Scientist: The target is an SCP2 sterol-binding domain-containing protein from a Deltaproteobacteria bacterium.

Target sequence: MVTTFQPTTASAAVEGLPQVFDPAAAAGVEAVILFDLSGREPGQWTVVLHDGTCRVMHGRTMEPTVTLVMDSDVWLAIARGEKSGRDAFMNGEYQVNGDLMFMMRFGKIFPVS

Starting binder: NNLLANSPEGRRMKRELEPLARKIIAKLRKKGASESMLKESREFLQGLIEAVLTGPDTAEGQRAVFRRLKAALEKEAKRL

A model of the two together, with the target as the first chain:
Amino acid sequence: MVTTFQPTTASAAVEGLPQVFDPAAAAGVEAVILFDLSGREPGQWTVVLHDGTCRVMHGRTMEPTVTLVMDSDVWLAIARGEKSGRDAFMNGEYQVNGDLMFMMRFGKIFPVS
Amino acid sequence: NNLLANSPEGRRMKRELEPLARKIIAKLRKKGASESMLKESREFLQGLIEAVLTGPDTAEGQRAVFRRLKAALEKEAKRL
């Protein structure tokens, strides 16, 4: 893998999350994150955080603890460090359903910048 | 830089958001969150509240962000 995380597609940005996953930051965190993307690259991915590991599956494969609903271009910009996830949330560029407080840990678990 | 900061409307926004944040923290404490987790959670929620008045460059923008954050915190407080 590239030493820097610079995905060029939204799907690569989700599927590449294990490359930037920080198990120490995820210690004690159990989550099923559904990415529900629209726009140029519509689709669903399930990201499972369990026992300090991170797995990514295509589709909705488990009941999510948190769902992120956004345009794929918004996700790609966040994943590339070009857009602040907090600013995007506050401006309504994506929606969080379920465990909102998990989001305080998201950027630490997946440090992309 | 804050069109509503230090105004009656901005103070009302804070008065509405801060109790919701306190409720979320209280519920996390009842669920057994550590003091370290509670501290991090307070900082996260306070950062969101401050962003209502410091991020947007128009009063209408600040109102829109306020409504969105209030709804999100109400939903989270109910979920917990």

Colleague: All structures and effects here come from computational predictions, not from measurements.

Scientist: Is the L69F+E76N variant predicted to bind better than our baseline, the starting binder?

Colleague: No, predicted far worse. In the binder's third helix, L69 rests against target M90, whereas F69 only grazes target F89. Binder E76 hydrogen-bonds to the target backbone at L100 and M101, and N76 trades those bonds for one to target G98. Either loss could matter.

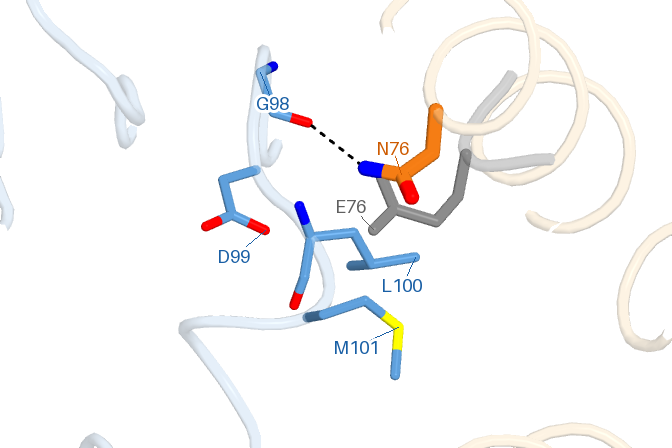
E76N near target G98, D99, L100 and M101, with the old side chain gray, the new one orange and target residues blue. These views use one predicted model apiece and draw its polar contacts as dashes; the text counts only contacts that most of the models share.

Scientist: Any binding penalty from L69I+E76K?

Colleague: Yes, a large predicted penalty. I69 lies against target F89 instead of M90. K76 turns a like-charge encounter with target D99 into a salt bridge, but gives up the backbone bonds. Those bonds may be worth more than matching the charge, though the second mutation clouds the comparison.

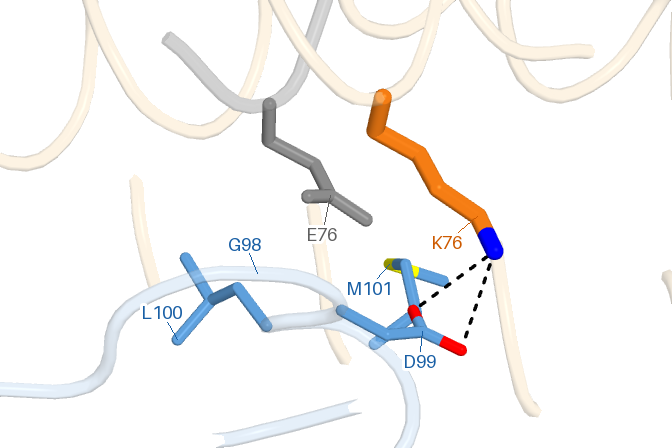
E76K beside target G98, D99, L100 and M101.

Scientist: Tell me whether F44L+E76P affects binding.

Colleague: It seems to: predicted binding weakens sharply. In the binder's second helix, F44 covers target M101, M103 and M104, while the smaller leucine reaches only M104. P76 touches target L100 without hydrogen-bonding, and proline may also disturb its own helix.

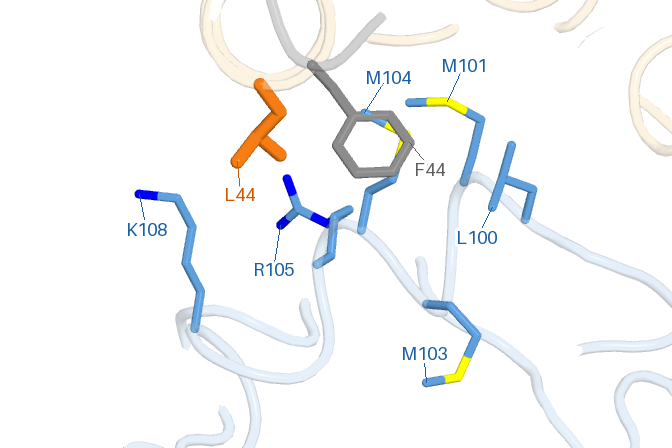
F44L with target L100, M101, M103, M104, R105 and K108.

Scientist: Is L69V+E76M predicted to be the better binder?

Colleague: No, predicted much worse. The shorter V69 hardly reaches target M90. M76 nestles against target L100, M101 and M104, but nonpolar contact replaces the backbone bonds. Binder E40 also loses its salt bridge to target R105.

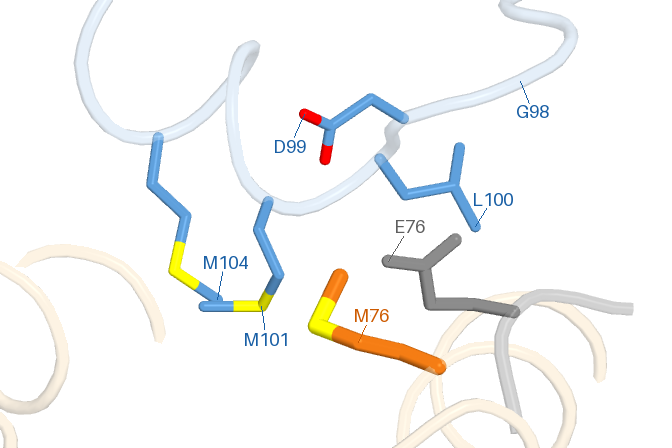
E76M among target G98, D99, L100, M101 and M104.

Scientist: Does S41V+R68Y carry a binding penalty?

Colleague: Yes, a heavy one in the prediction. V41, in the second helix, firms up serine's faint contact with target M104. In the third, R68 hydrogen-bonds to the target backbone at M90 and N91; Y68 bonds to that of Y94 instead and leans on target F89 and G92. Losing arginine's bonds may hurt, as may the lost salt bridge between binder E40 and target K108.

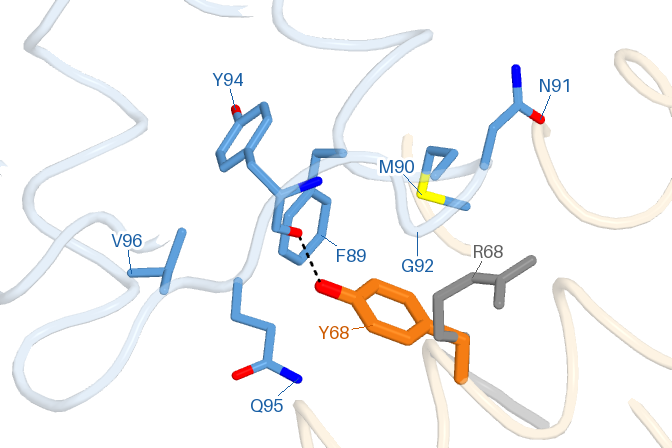
R68Y with target F89, M90, N91, G92 and Y94 through V96.

Scientist: Does E40K+L45A affect how the binder binds?

Colleague: It seems to: predicted binding falls steeply. The variant has no reliable placement, so I can only reason from the baseline. There, E40 pairs with target R105 and K108, which would probably repel a lysine, and L45 contacts target M101, which alanine may be too short to reach.

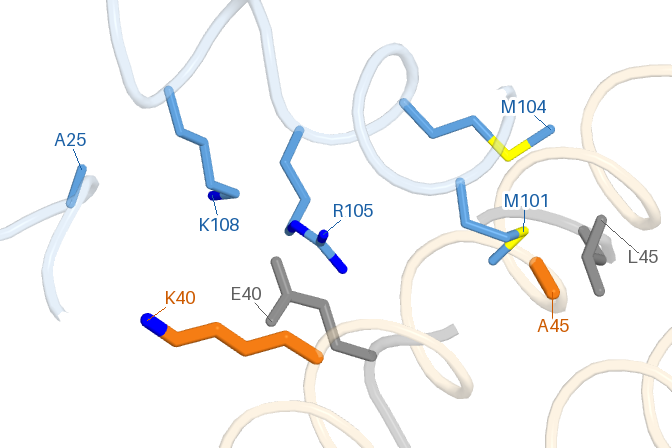
E40K+L45A with target A25, M101, M104, R105 and K108.

Scientist: Is L28W+A72M predicted to improve on the baseline?

Colleague: No, it's predicted far worse. Both original residues only brush the target. W28, in the first helix, now presses on target M101, and M72, in the third, on target F89, V96 and L100. But binder K75 and R79 lose their hydrogen bonds to target N97 and G98, so the added bulk may displace useful polar contacts.

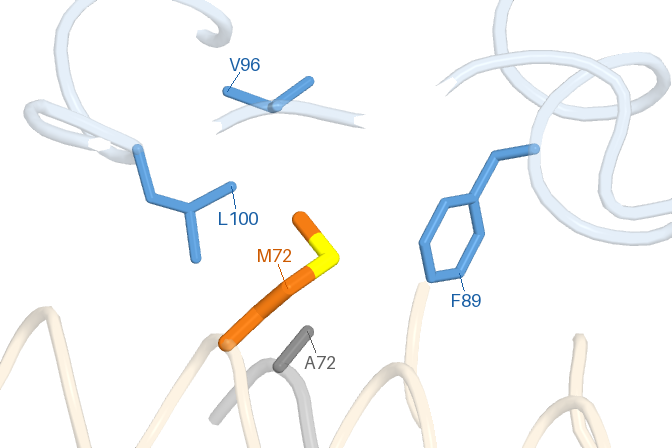
A72M beside target F89, V96 and L100.

Scientist: Any penalty from V65W+R68Y?

Colleague: Yes, a large computed penalty, and the binder shifts position. V65, in the third helix, sits against target M90, but W65 meets target F89 and G92. Y68 leaves the target's M90 and N91 backbone for that of V96. Perhaps these large rings cannot fit the original arrangement.

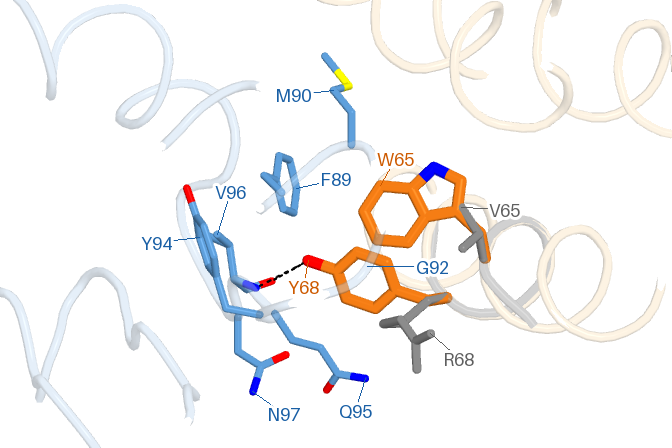
V65W+R68Y near target F89, M90, G92 and Y94 through N97, with the old binder overlaid on the new pose.

Scientist: Tell me whether F44R+L45M changes binding.

Colleague: It doesn't appear to: predicted binding is comparable, so the baseline stays. R44 leaves target M101 and M103, but hydrogen-bonds to the backbone of target M104 and lies along R105. M45 keeps target M101 and adds M104. Position 44 evidently need not be aromatic, at least with this neighbor.

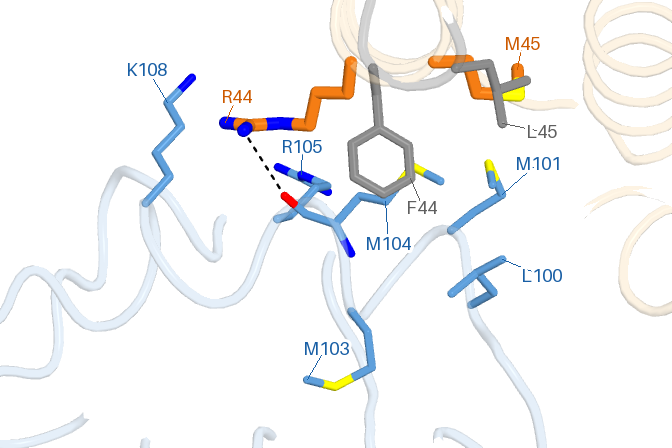
F44R+L45M with target L100, M101, M103, M104, R105 and K108.

Scientist: Is L48Q+E76V predicted to bind better?

Colleague: No, far worse, and its predicted position is too uncertain to read contacts from. In the baseline, L48 of the second helix rests on target R86 and M90. Glutamine may be too polar there, and valine cannot supply E76's side-chain hydrogen bonds.

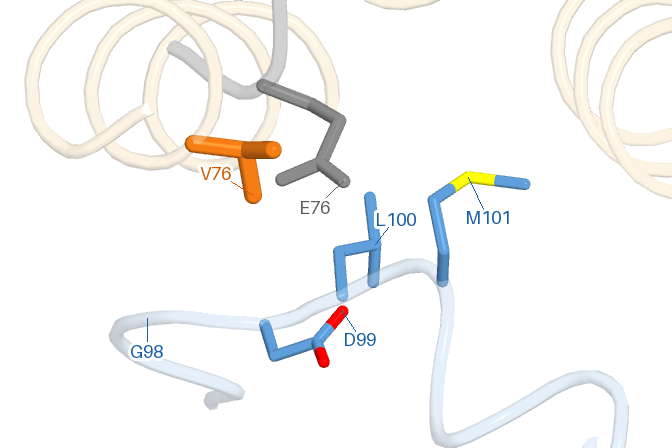
E76V near target G98, D99, L100 and M101.

Scientist: Any binding cost to R68K+R79D?

Colleague: Yes, a large predicted cost. K68 keeps the positive charge and touches target G92, but lacks arginine's backbone bonds. R79, late in the third helix, forms a salt bridge with target D99 and bonds to the G98 backbone. D79 holds no lasting contact, plausibly because it is short and shares D99's charge.

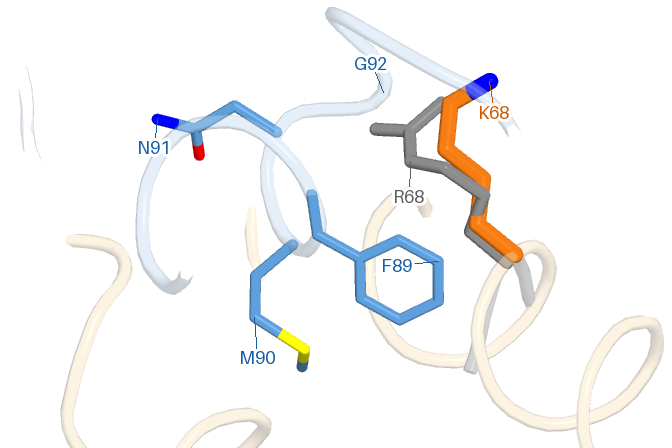
R68K beside target F89, M90, N91 and G92.

Scientist: Does A51L+A72M affect binding?

Colleague: It seems to: predicted binding weakens. A51, in the second helix, skims target M90, whereas L51 settles against target R86, F89 and M90. M72 again reaches target F89, V96 and L100. However, binder L48 loses target R86 and M90, so the new leucine may merely displace an existing contact.

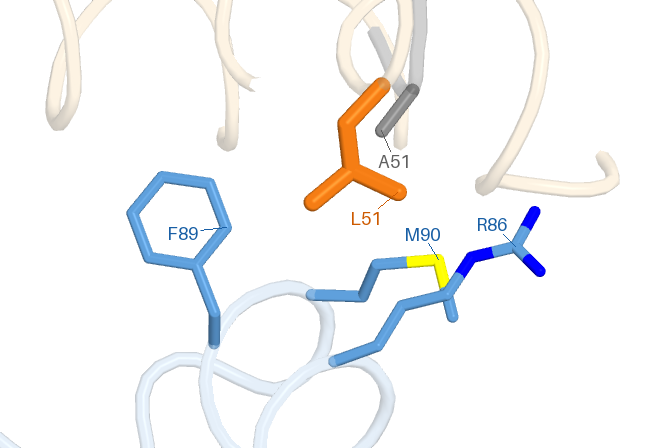
A51L against target R86, F89 and M90.

Scientist: Is L48M+E76R predicted to be the better binder?

Colleague: No, predicted far worse, with no dependable binding arrangement. M48 stays hydrophobic where leucine meets target R86 and M90, and R76 might have paired with target D99. I suspect the loss of E76's backbone bonds, but cannot separate the two mutations.

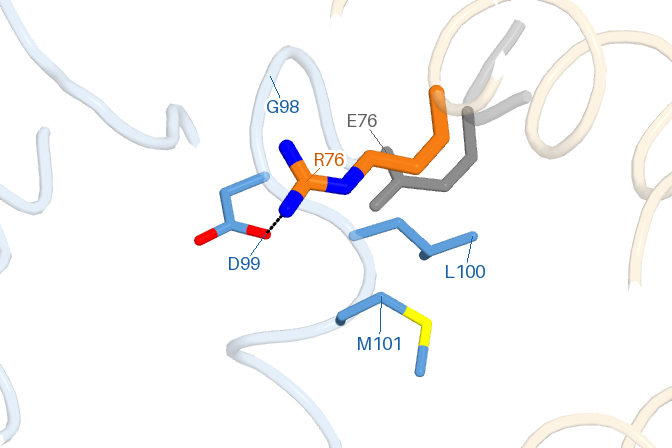
E76R near target G98, D99, L100 and M101.

Scientist: Any binding penalty from F44K+L48F?

Colleague: None; it's a predicted bonus, and this becomes the baseline. K44 keeps only M104 of the target methionines that F44 covered. F48 retains target R86 and M90 and extends to F89 and M104. The ring's broad face plausibly suits this mostly hydrophobic patch, though credit belongs to the pair. The gain comes despite binder E40 losing its salt bridge to target K108.

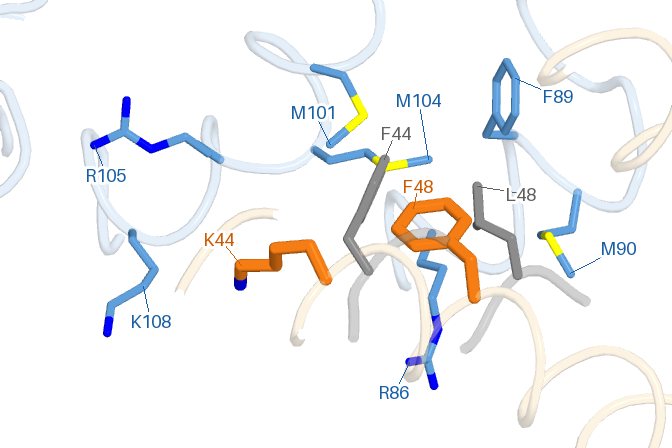
F44K+L48F with target R86, F89, M90, M101, M104, R105 and K108.

Scientist: Tell me whether adding M37Y+G47E affects binding.

Colleague: It seems to: predicted binding improves, so both second-helix mutations join the baseline. M37 simply rests against target R105, while Y37 adds hydrogen bonds to it. G47 offers target R86 a backbone hydrogen bond, whereas E47 forms a salt bridge. Binder S41 now bonds to target R105 too, and E40 regains target K108. Both new side chains seem well matched to the target's arginines.

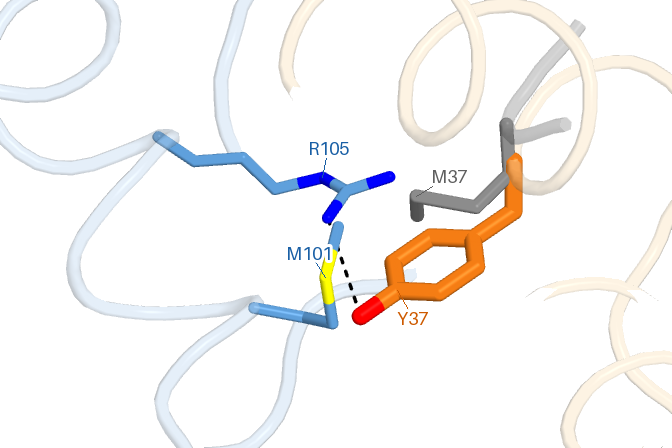
M37Y beside target M101 and R105.

Scientist: Is Y37I+R79Q predicted to bind better than that baseline?

Colleague: No, predicted worse. I37 only skirts target G28 and R105, losing tyrosine's hydrogen bonds. Neutral Q79 keeps the bond to target G98 but not the salt bridge with D99. Binder S41, K75 and E76 lose hydrogen bonds as well, so the damage may spread beyond the mutated sites.

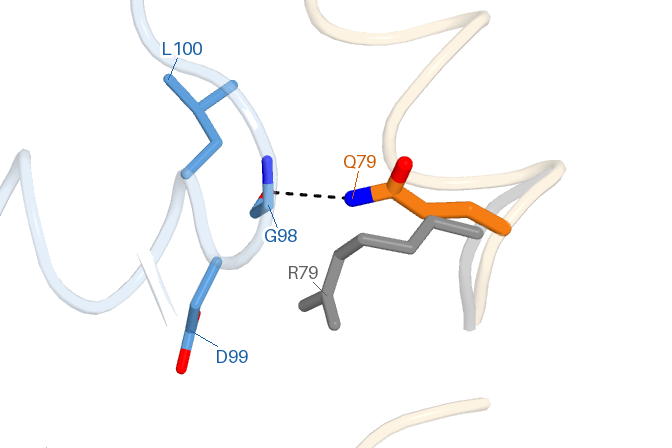
R79Q near target G98, D99 and L100.

Scientist: Which design comes out best overall?

Colleague: The one carrying M37Y+F44K+G47E+L48F. It is predicted to bind better than the start, with a confidently modelled interface.

Its sequence: NNLLANSPEGRRMKRELEPLARKIIAKLRKKGASESYLKESREKLQEFIEAVLTGPDTAEGQRAVFRRLKAALEKEAKRL

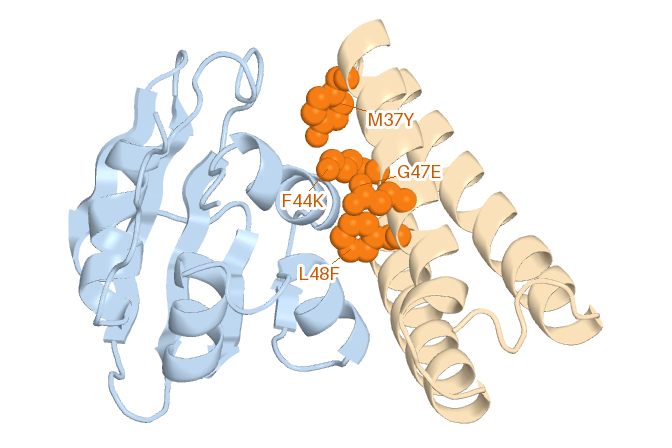
The final complex, with the target pale blue, the binder pale orange and side chains that differ from the start as orange spheres.

Scientist: So what does this target want from a binder?

Colleague: The predictions favor a hydrophobic center with well-placed polar contacts around it, though every round changes two residues, so individual roles are inferred. In the center, binder F48, paired with K44, spans target F89, M90, M103 and M104. Aliphatic binder residues fill in: I24 and L45 at target M101, and V65 and L69 at target M90.

The target's basic residues appear to want acids and hydrogen-bonding partners: binder E47 for R86, E40 for R105 and K108, and Y37 and S41 for R105. Along the binder's third helix, the predictions favor R68 for the target backbone at M90, K75 for target N97, R79 for target G98 and D99, and E76 for the target backbone at L100 and M101. Every variant replacing E76 is predicted far worse, even though the glutamate sits near a like charge.

The predictions argue against reversing the charge at binder positions 40 or 79, replacing R68 or L69, and adding bulk at 28, 51, 65 or 72, where new contacts come with the loss of existing ones.